Tuning a minibinder against an EthD domain-containing protein

The target is an EthD domain-containing protein from Mycobacteriales, or possibly one domain of it: MARGMLIVESRPSSEDRRDEFDEWYVEVHMPEVLALDGFVSARRFRPLDGDGPYVSVYDMEGDDIGAIAKSMFAHARNGGFQMSDAMQFDPPPAMRVMELTTDLARAV

The starting design is a helical minibinder of 64 residues: NGMEKLRAMGLEKKFDKAMKKILKISKGIKDPEMREVYILLWLQVHFPDFSHEEIDELLEAYLQ

Here is the predicted structure of the unmutated complex.
């Protein structure tokens, strides 16, 4: 069984829509991703400086991390996600899919 | 029928401009499947009066 992550950088479409973007992302978008097979948990980060993107990290688990990602892309392609224009698409969100290679914990 | 709706609403020029823009913005996305997903999602957000199926029809017709 492999482990991986989907990391997404996204921004509100404008500053006055920041709260709308965050509410939609947390209440609608993240749960829809987590409902897909192979996505097991998620964390979301706001920029400390206020000028950077928000970051969402979805933990992935399964036999083939690439296949899990392709299934999510297919779900998106088929209109499976409720999208919001409170998220900036010019440019689009940046995303990467990565496989876990090393998992170290601090001793003690 | 997405094409008939686009014409009835008088949005043909706006759609053409939108397509030129998203094709340019998405050019840096190297995975063709991901690029297509971004284009469809972008169009869905920018043409909210159109269903997913109508957007899909419009995209197919444009790329023909």
């Amino acid at each position: 069984m492999a482990r991986g992550m989907l990391i997404v950088e996204s921004r509100p479409s404008s500053e006055d829509r920041r709260d709308e973007f965050d509410e939609w992302y947390v209440e609608v978008h993240m749960p829809e991703v987590l409902a897909l097979d192979g996505f097991v948990s998620a964390r979301r980060f706001r920029p400390l400086d206020g000028d950077g993107p928000y970051v969402s990290v979805y933990d992935m688990e399964g036999d083939d991390i690439g296949a899990i990602a392709k299934s999510m892309f297919a779900h998106a392609r088929n209109g499976g996600f409720q999208m919001s224009d409170a998220m900036q698409f010019d440019p689009p969100p940046a995303m990467r899919v990565m496989e876990l290679t090393t998992d170290l914990a601090r001793a003690v | 029928n997405g094409m008939e709706k686009l014409r009835a609403m008088g949005l043909e020029k706006k759609f053409d401009k939108a397509m030129k823009k998203i094709l340019k913005i998405s050019k840096g996305i190297k995975d063709p499947e991901m690029r297509e997903v971004y284009i469809l999602l972008w169009l869905q957000v920018h043409f909210p009066d159109f269903s997913h199926e109508e957007i899909d029809e419009l995209l197919e017709a444009y790329l023909q």

The site on the target combines a helical stretch carrying Lys70, Phe73 and Arg77, a loop that includes Phe89 through Pro93, and a strand carrying Met95 and Val97. The binder meets it mainly with its third helix, supported by the second and fourth. All structures and outcomes here are computed predictions, and real binding may differ. Each mutant is built from and compared with the best design so far, which we call the template.

Does binding drop when the binder's Asp56 changes to Asn? No, it is predicted to hold steady. Asp56, in the fourth helix, forms a salt bridge with the target's Arg77, while Asn has no lasting contact. The binder's His52 gains a hydrogen bond to the backbone of target Gly79, which may offset the loss. The template keeps Asp56.

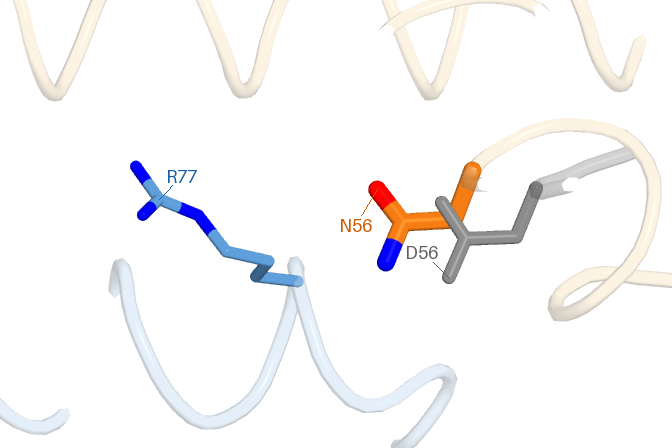
Asp56 to Asn beside target Arg77, with the old side chain in gray, the new one in orange and the target in blue. The close-ups each come from a single predicted structure, whose polar contacts are dashed; the text goes by what most predictions agree on, which may be fewer bonds.

If only improvements make the cut, does Trp42 to Ile qualify? It does, as predicted binding goes up. In the third helix, Trp42 rests against target Phe89 and hydrogen bonds to its backbone. Ile keeps only the packing. Elsewhere, binder Leu41 leaves Phe89, while binder Ile29 reaches target Pro92 and binder Val45 reaches target Met83. The smaller side chain may let the binder settle more comfortably against the loop. This mutant becomes the template.

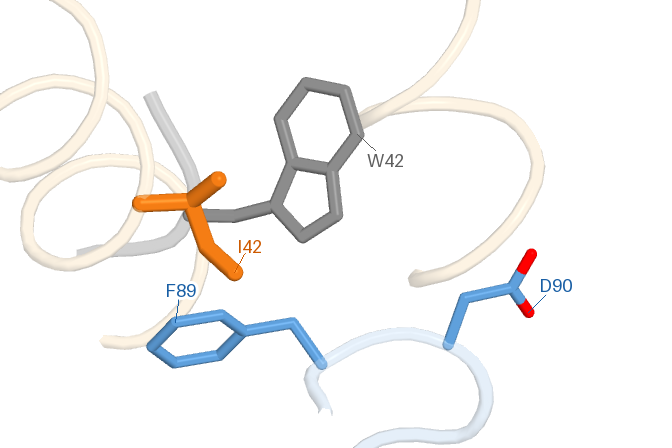
Trp42 to Ile, with target Phe89 and Asp90.

Does the Glu33 to Val mutant bind better or worse than the template? Neither, the prediction is about the same. Glu33, early in the third helix, only grazes target Lys70, and Val has no steady partner, so there seems to be little to lose. Glu33 stays.

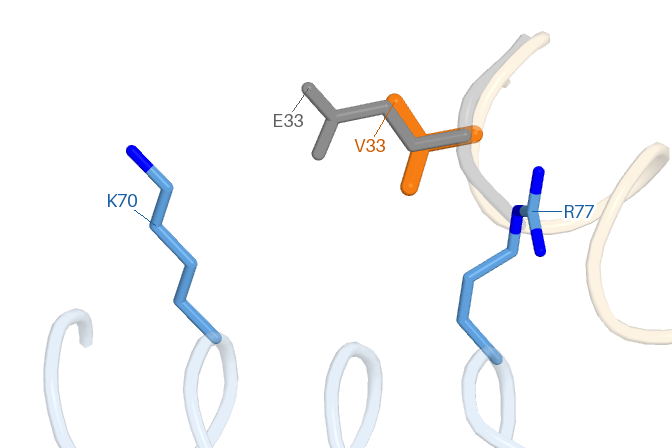
Glu33 to Val, with target Lys70 and Arg77.

If the template acquires Val45 to Lys, which way does binding move? Upward, according to the prediction. Val45, in the third helix, lies against target Met83, Ser84, Asp85 and Phe89. Lys touches only Phe89, and the binder shifts position. Its Lys21 gains a salt bridge with target Asp90, and its Ile25 moves from Asp90 to Pro92. Binder Ile29 and Met34 let go of target Pro92 and Met95, respectively. The benefit may come from this new seating more than from Lys45's own contact. The mutation is carried forward.

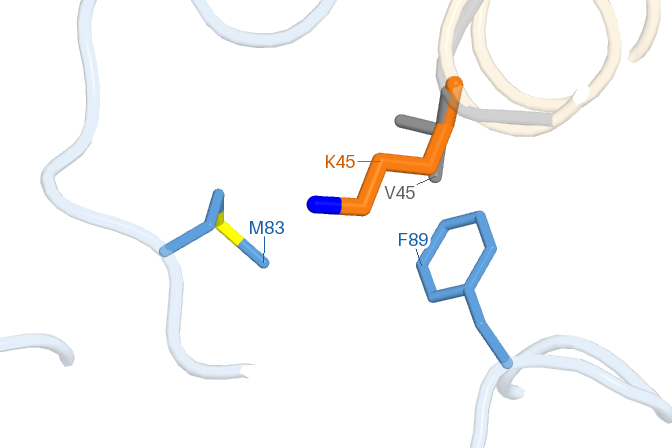
Val45 to Lys near target Met83 and Phe89, with the old binder laid onto the new pose.

Take Gly2 to Ala together with Val37 to Ala: does binding drop? No, predicted binding climbs. Position 2, in the first helix, has no steady contact either way, and position 37, in the third, touches target Phe73 both before and after. The contacts don't explain the gain. Alanine generally suits a helix better than glycine or valine, but neither mutation can be credited alone. Both join the template.

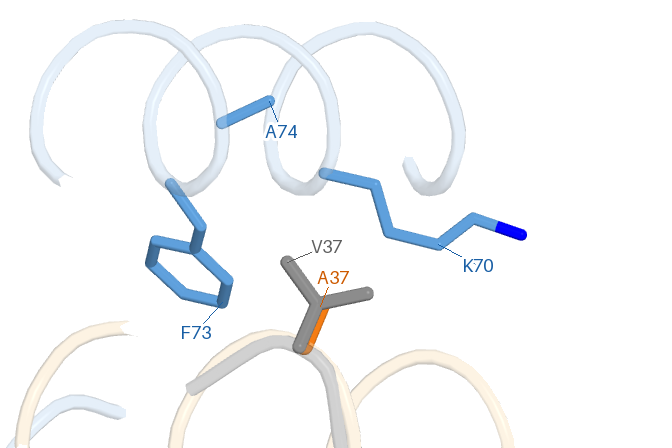
Val37 to Ala, with target Lys70, Phe73 and Ala74.

On a budget that covers only better binders, does Met34 to Leu earn a place? Yes, modelled binding rises. Both side chains reach from the third helix to target Lys70, Phe73 and Val97, but Leu trades target Gly66 for Ala69. Being branched and less flexible, it may fit this largely hydrophobic patch at a smaller cost in lost motion. The template now carries Leu34.

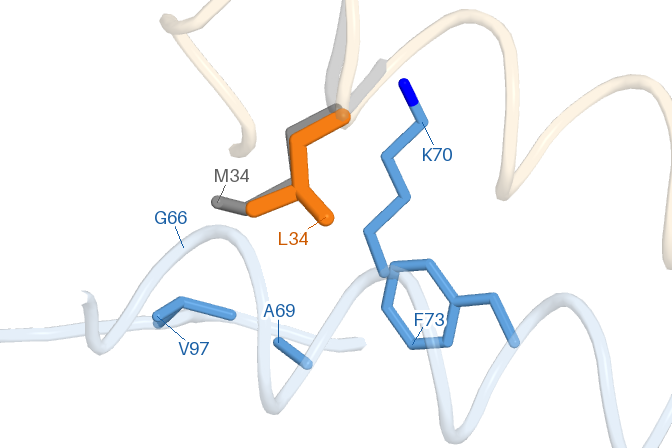
Met34 to Leu among target Gly66, Ala69, Lys70, Phe73 and Val97.

Would ordering His52 to Trp get us a better or a worse binder? Much worse, the prediction says. His52, in the fourth helix, lies against target Arg77 and Asn78 and makes a backbone hydrogen bond with Arg77. Trp retains only the packing against Arg77, and the binder's Leu40 and Gln44 both lose their hold on that arginine. The larger ring probably disturbs the whole cluster. His52 remains.

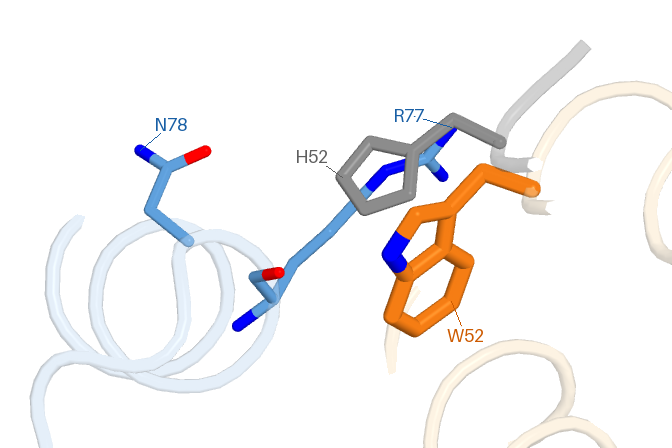
His52 to Trp, with target Arg77 and Asn78.

Suppose the template takes on Ile25 to Leu and Leu41 to Trp: where does binding go? It is expected to go down. In the second helix, Leu25 keeps contact with target Pro92 but loses Ala94. In the third, Trp41 keeps target Phe73, Ala76 and Arg77 and adds Phe89 and Met95. Touching more of the target evidently doesn't guarantee a better fit. Either mutation could be responsible, and neither is kept.

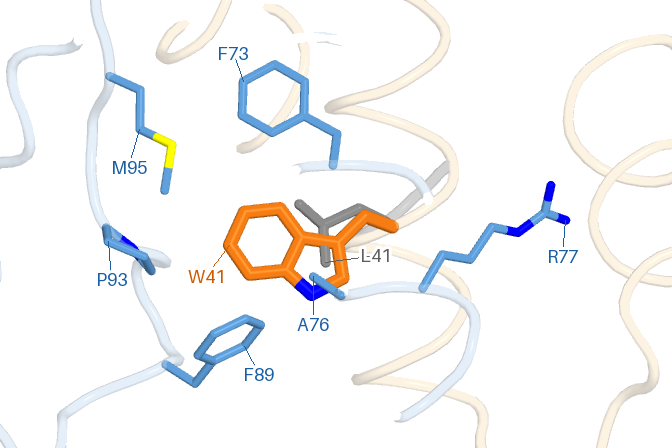
Leu41 to Trp, with target Phe73, Ala76, Arg77, Phe89 and Met95.

Does binding fall with Tyr38 to Met? Yes, it is predicted to fall steeply. Tyr38, in the third helix, nestles against target Phe73 and Met95 and hydrogen bonds to the backbone of target Pro93. Met preserves the packing but lacks the hydroxyl, and a new contact between binder Ile29 and target Phe73 doesn't compensate. The hydrogen bond, the rigid ring or both appear to matter, and the template is unchanged.

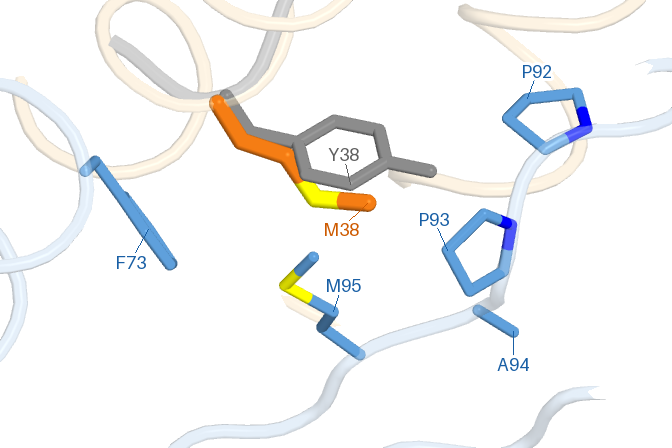
Tyr38 to Met, with target Phe73 and Pro92 through Met95.

Does Tyr38 to Asn plus Lys45 to Trp qualify as an improvement? It doesn't, as computed binding is far weaker. The short Asn38 keeps target Phe73 but loses Met95 and the bond to Pro93. Trp45 adds target Met83 and Pro93 to its contact with Phe89, while binder Ile42 loses Phe89. New contacts from binder Lys21, Ile29 and His52 don't rescue the design. Losing the tyrosine is a plausible cause, though Trp45 may contribute. Both mutations are left behind.

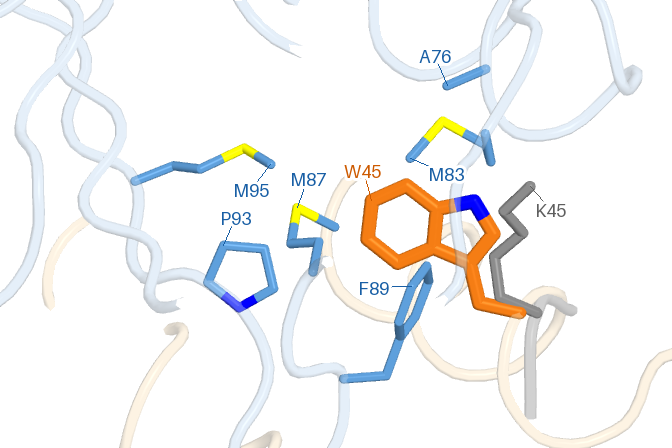
Lys45 to Trp, with target Met83, Met87, Phe89 and Pro93.

Is a mutant with Ile29 to Leu and Tyr38 to Phe better or worse than the template? It is predicted to be far worse. Phe38 lies against target Phe89, Pro92, Pro93 and Met95, but leaves Phe73 and cannot make the hydrogen bond. Position 29, in a binder loop, goes from brushing target Met95 to resting on Pro92. The binder shifts: its Ile25 trades target Pro92 and Ala94 for Asp90, and its Asp31 replaces Glu33 in a salt bridge with target Lys70. The missing hydroxyl is again a suspect, although Leu29 is not tested separately. Neither is kept.

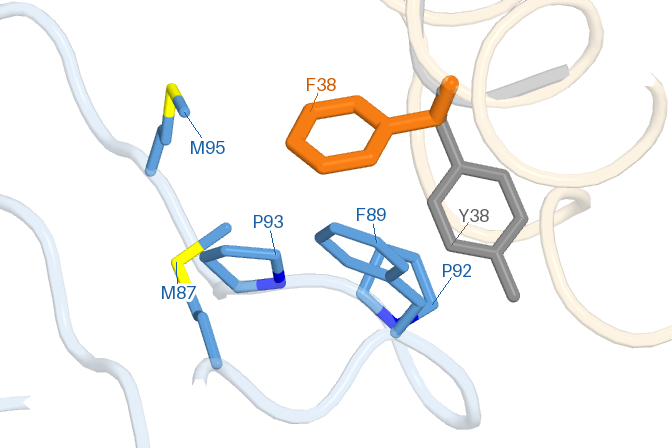
Tyr38 to Phe near target Phe89, Pro92, Pro93 and Met95, with the old binder laid onto the new pose.

Which way would Leu34 to Val move binding? Probably nowhere, since the prediction stays flat. Val keeps target Lys70 and Phe73, loses Ala69 and Val97, and picks up Gly66. Binder Glu33 and Ala37 also settle against Lys70, perhaps making up for the shorter side chain. Leu34 stays.

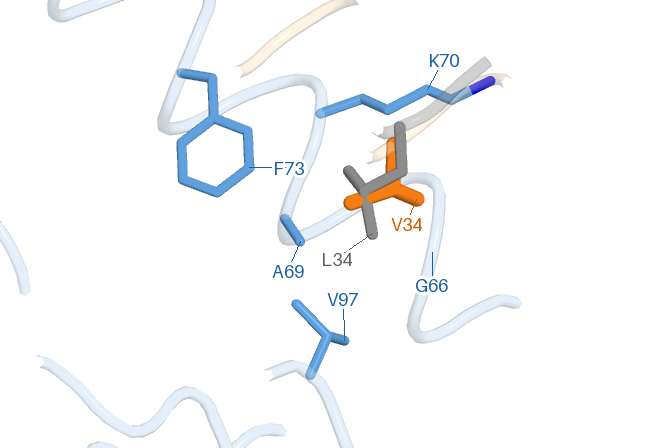
Leu34 to Val among target Gly66, Ala69, Lys70, Phe73 and Val97.

Does Asp56 to Asn weaken binding on the current template? No, modelled binding holds steady here too. This time a hydrogen bond replaces the salt bridge with target Arg77, which suggests that the charge is dispensable. With no gain, the template retains Asp56.

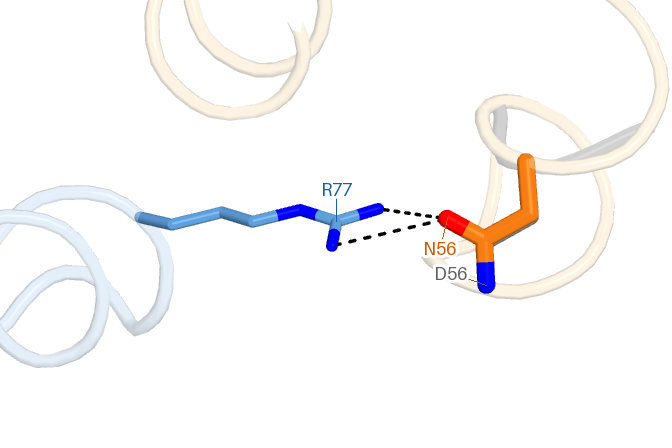
Asp56 to Asn beside target Arg77.

If we only pay for gains, is Leu34 to Val with Leu40 to Glu worth buying? No, predicted binding is flat. Val34 makes the same contacts as it does alone. Glu40, in the third helix, lies along target Arg77 as Leu does and adds a salt bridge. The cost of pulling water away from the charges may cancel their attraction. The template stays as it is.

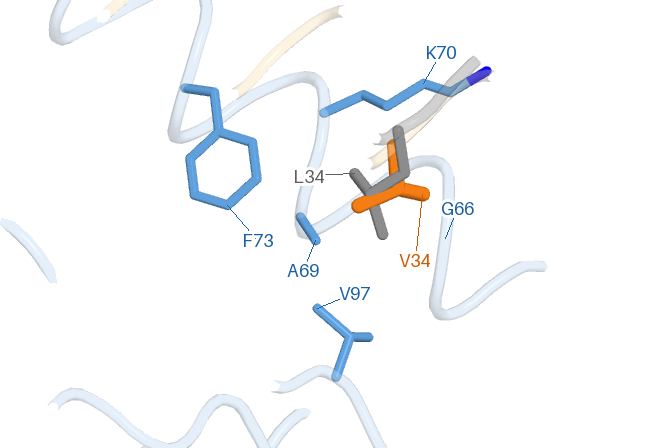
Leu34 to Val in the double mutant, with target Gly66, Ala69, Lys70, Phe73 and Val97.

Does Leu34 to Gly make a better or a worse binder? A much worse one, by prediction. Leu34 fills the space among target Ala69, Lys70, Phe73 and Val97, whereas the Gly mutant cannot be placed on the target with confidence. Glycine offers no side chain to pack and may also loosen the helix. Leu34 is retained.

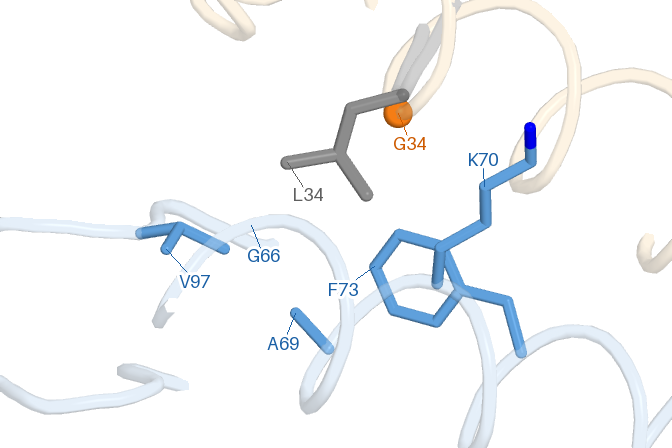
Leu34 to Gly laid onto the earlier design's pose, with target Ala69, Lys70, Phe73 and Val97.

If Leu40 changes to Trp, where does binding head? Sharply downward in the model. Trp still touches target Arg77, but binder Gln44 loses its packing and hydrogen bond there, and binder Tyr38 parts from target Phe73. As at position 52, bulk beside the arginine seems to displace useful neighbors. The mutant is set aside.

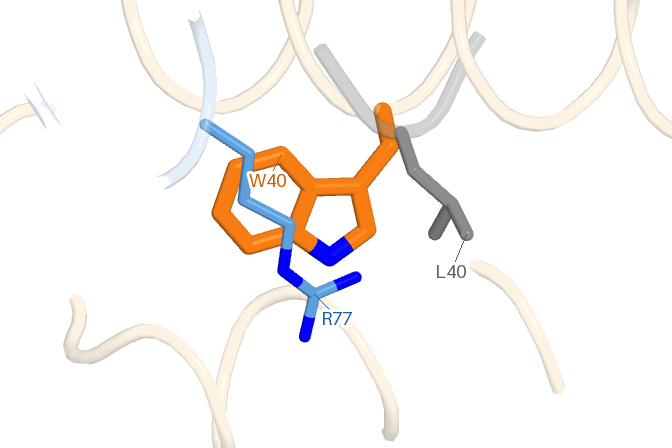
Leu40 to Trp beside target Arg77.

Consider Leu34 to Val with Gln44 to Tyr: does binding drop? Yes, a large drop is predicted. Gln44, in the third helix, hydrogen bonds to target Arg77 and lies against it, while Tyr finds no stable partner. The binder moves, taking Val34 from its usual patch to target Ser41, and its Ala37, Leu40 and His46 lose contacts with target Phe73, Arg77 and Phe89, respectively. Because Val34 alone is tolerated, Tyr44 is the likely cause, at least in this pairing. Neither is carried forward.

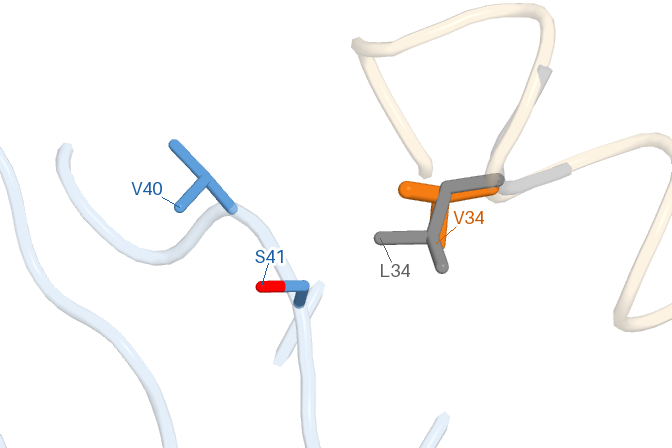
Leu34 to Val near target Val40 and Ser41, with the old binder laid onto the new pose.

Does Leu40 to Lys make the cut as an improvement? It doesn't, as expected binding is about the same. Lys brings a positive charge close to target Arg77 yet still lies along it, as Leu does. Together with the Glu and Trp mutants, this suggests that size matters more than charge here. Leu40 stays.

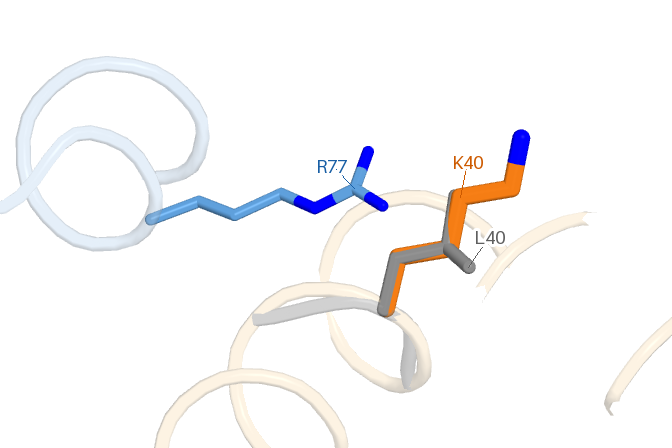
Leu40 to Lys beside target Arg77.

The best design carries Gly2 to Ala, Met34 to Leu, Val37 to Ala, Trp42 to Ile and Val45 to Lys. Its interface is confidently modelled, and it is predicted to bind far better than the starting design: NAMEKLRAMGLEKKFDKAMKKILKISKGIKDPELREAYILLILQKHFPDFSHEEIDELLEAYLQ

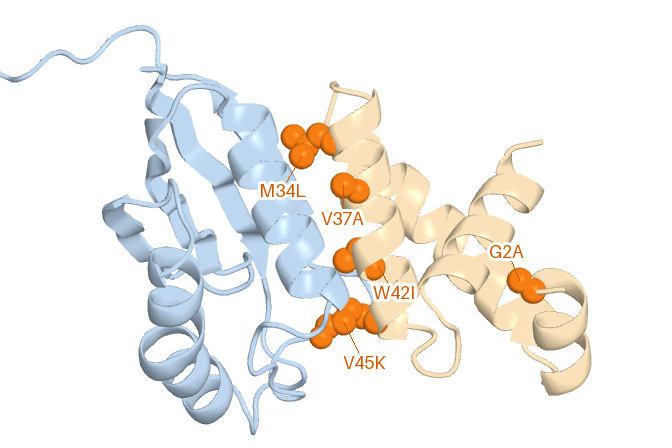
The final complex, with the target in pale blue, the binder in pale orange and side chains that differ from the start as orange spheres.

Against this target, the predictions favor a binder helix with moderately sized hydrophobic side chains: Leu or Val at 34, Ala37 and Leu41 around target Phe73, and Ile42 against target Phe89 and Pro92. They favor Tyr at 38, which both packs and hydrogen bonds to the backbone of target Pro93. Lys45 and His46 on the binder also meet target Phe89, and binder Ile25 covers target Pro92 and Ala94. Salt bridges link binder Lys21 to target Asp90 and binder Glu33 to target Lys70, though the Glu seems replaceable.

Around the target's Arg77, the predictions favor keeping the binder's Gln44 and His52 with a medium-sized side chain at 40, while negative charge at 40 or 56 brings no clear benefit. They argue against tryptophan at 40 or 52, probably tyrosine at 44, glycine at 34, and giving up Tyr38.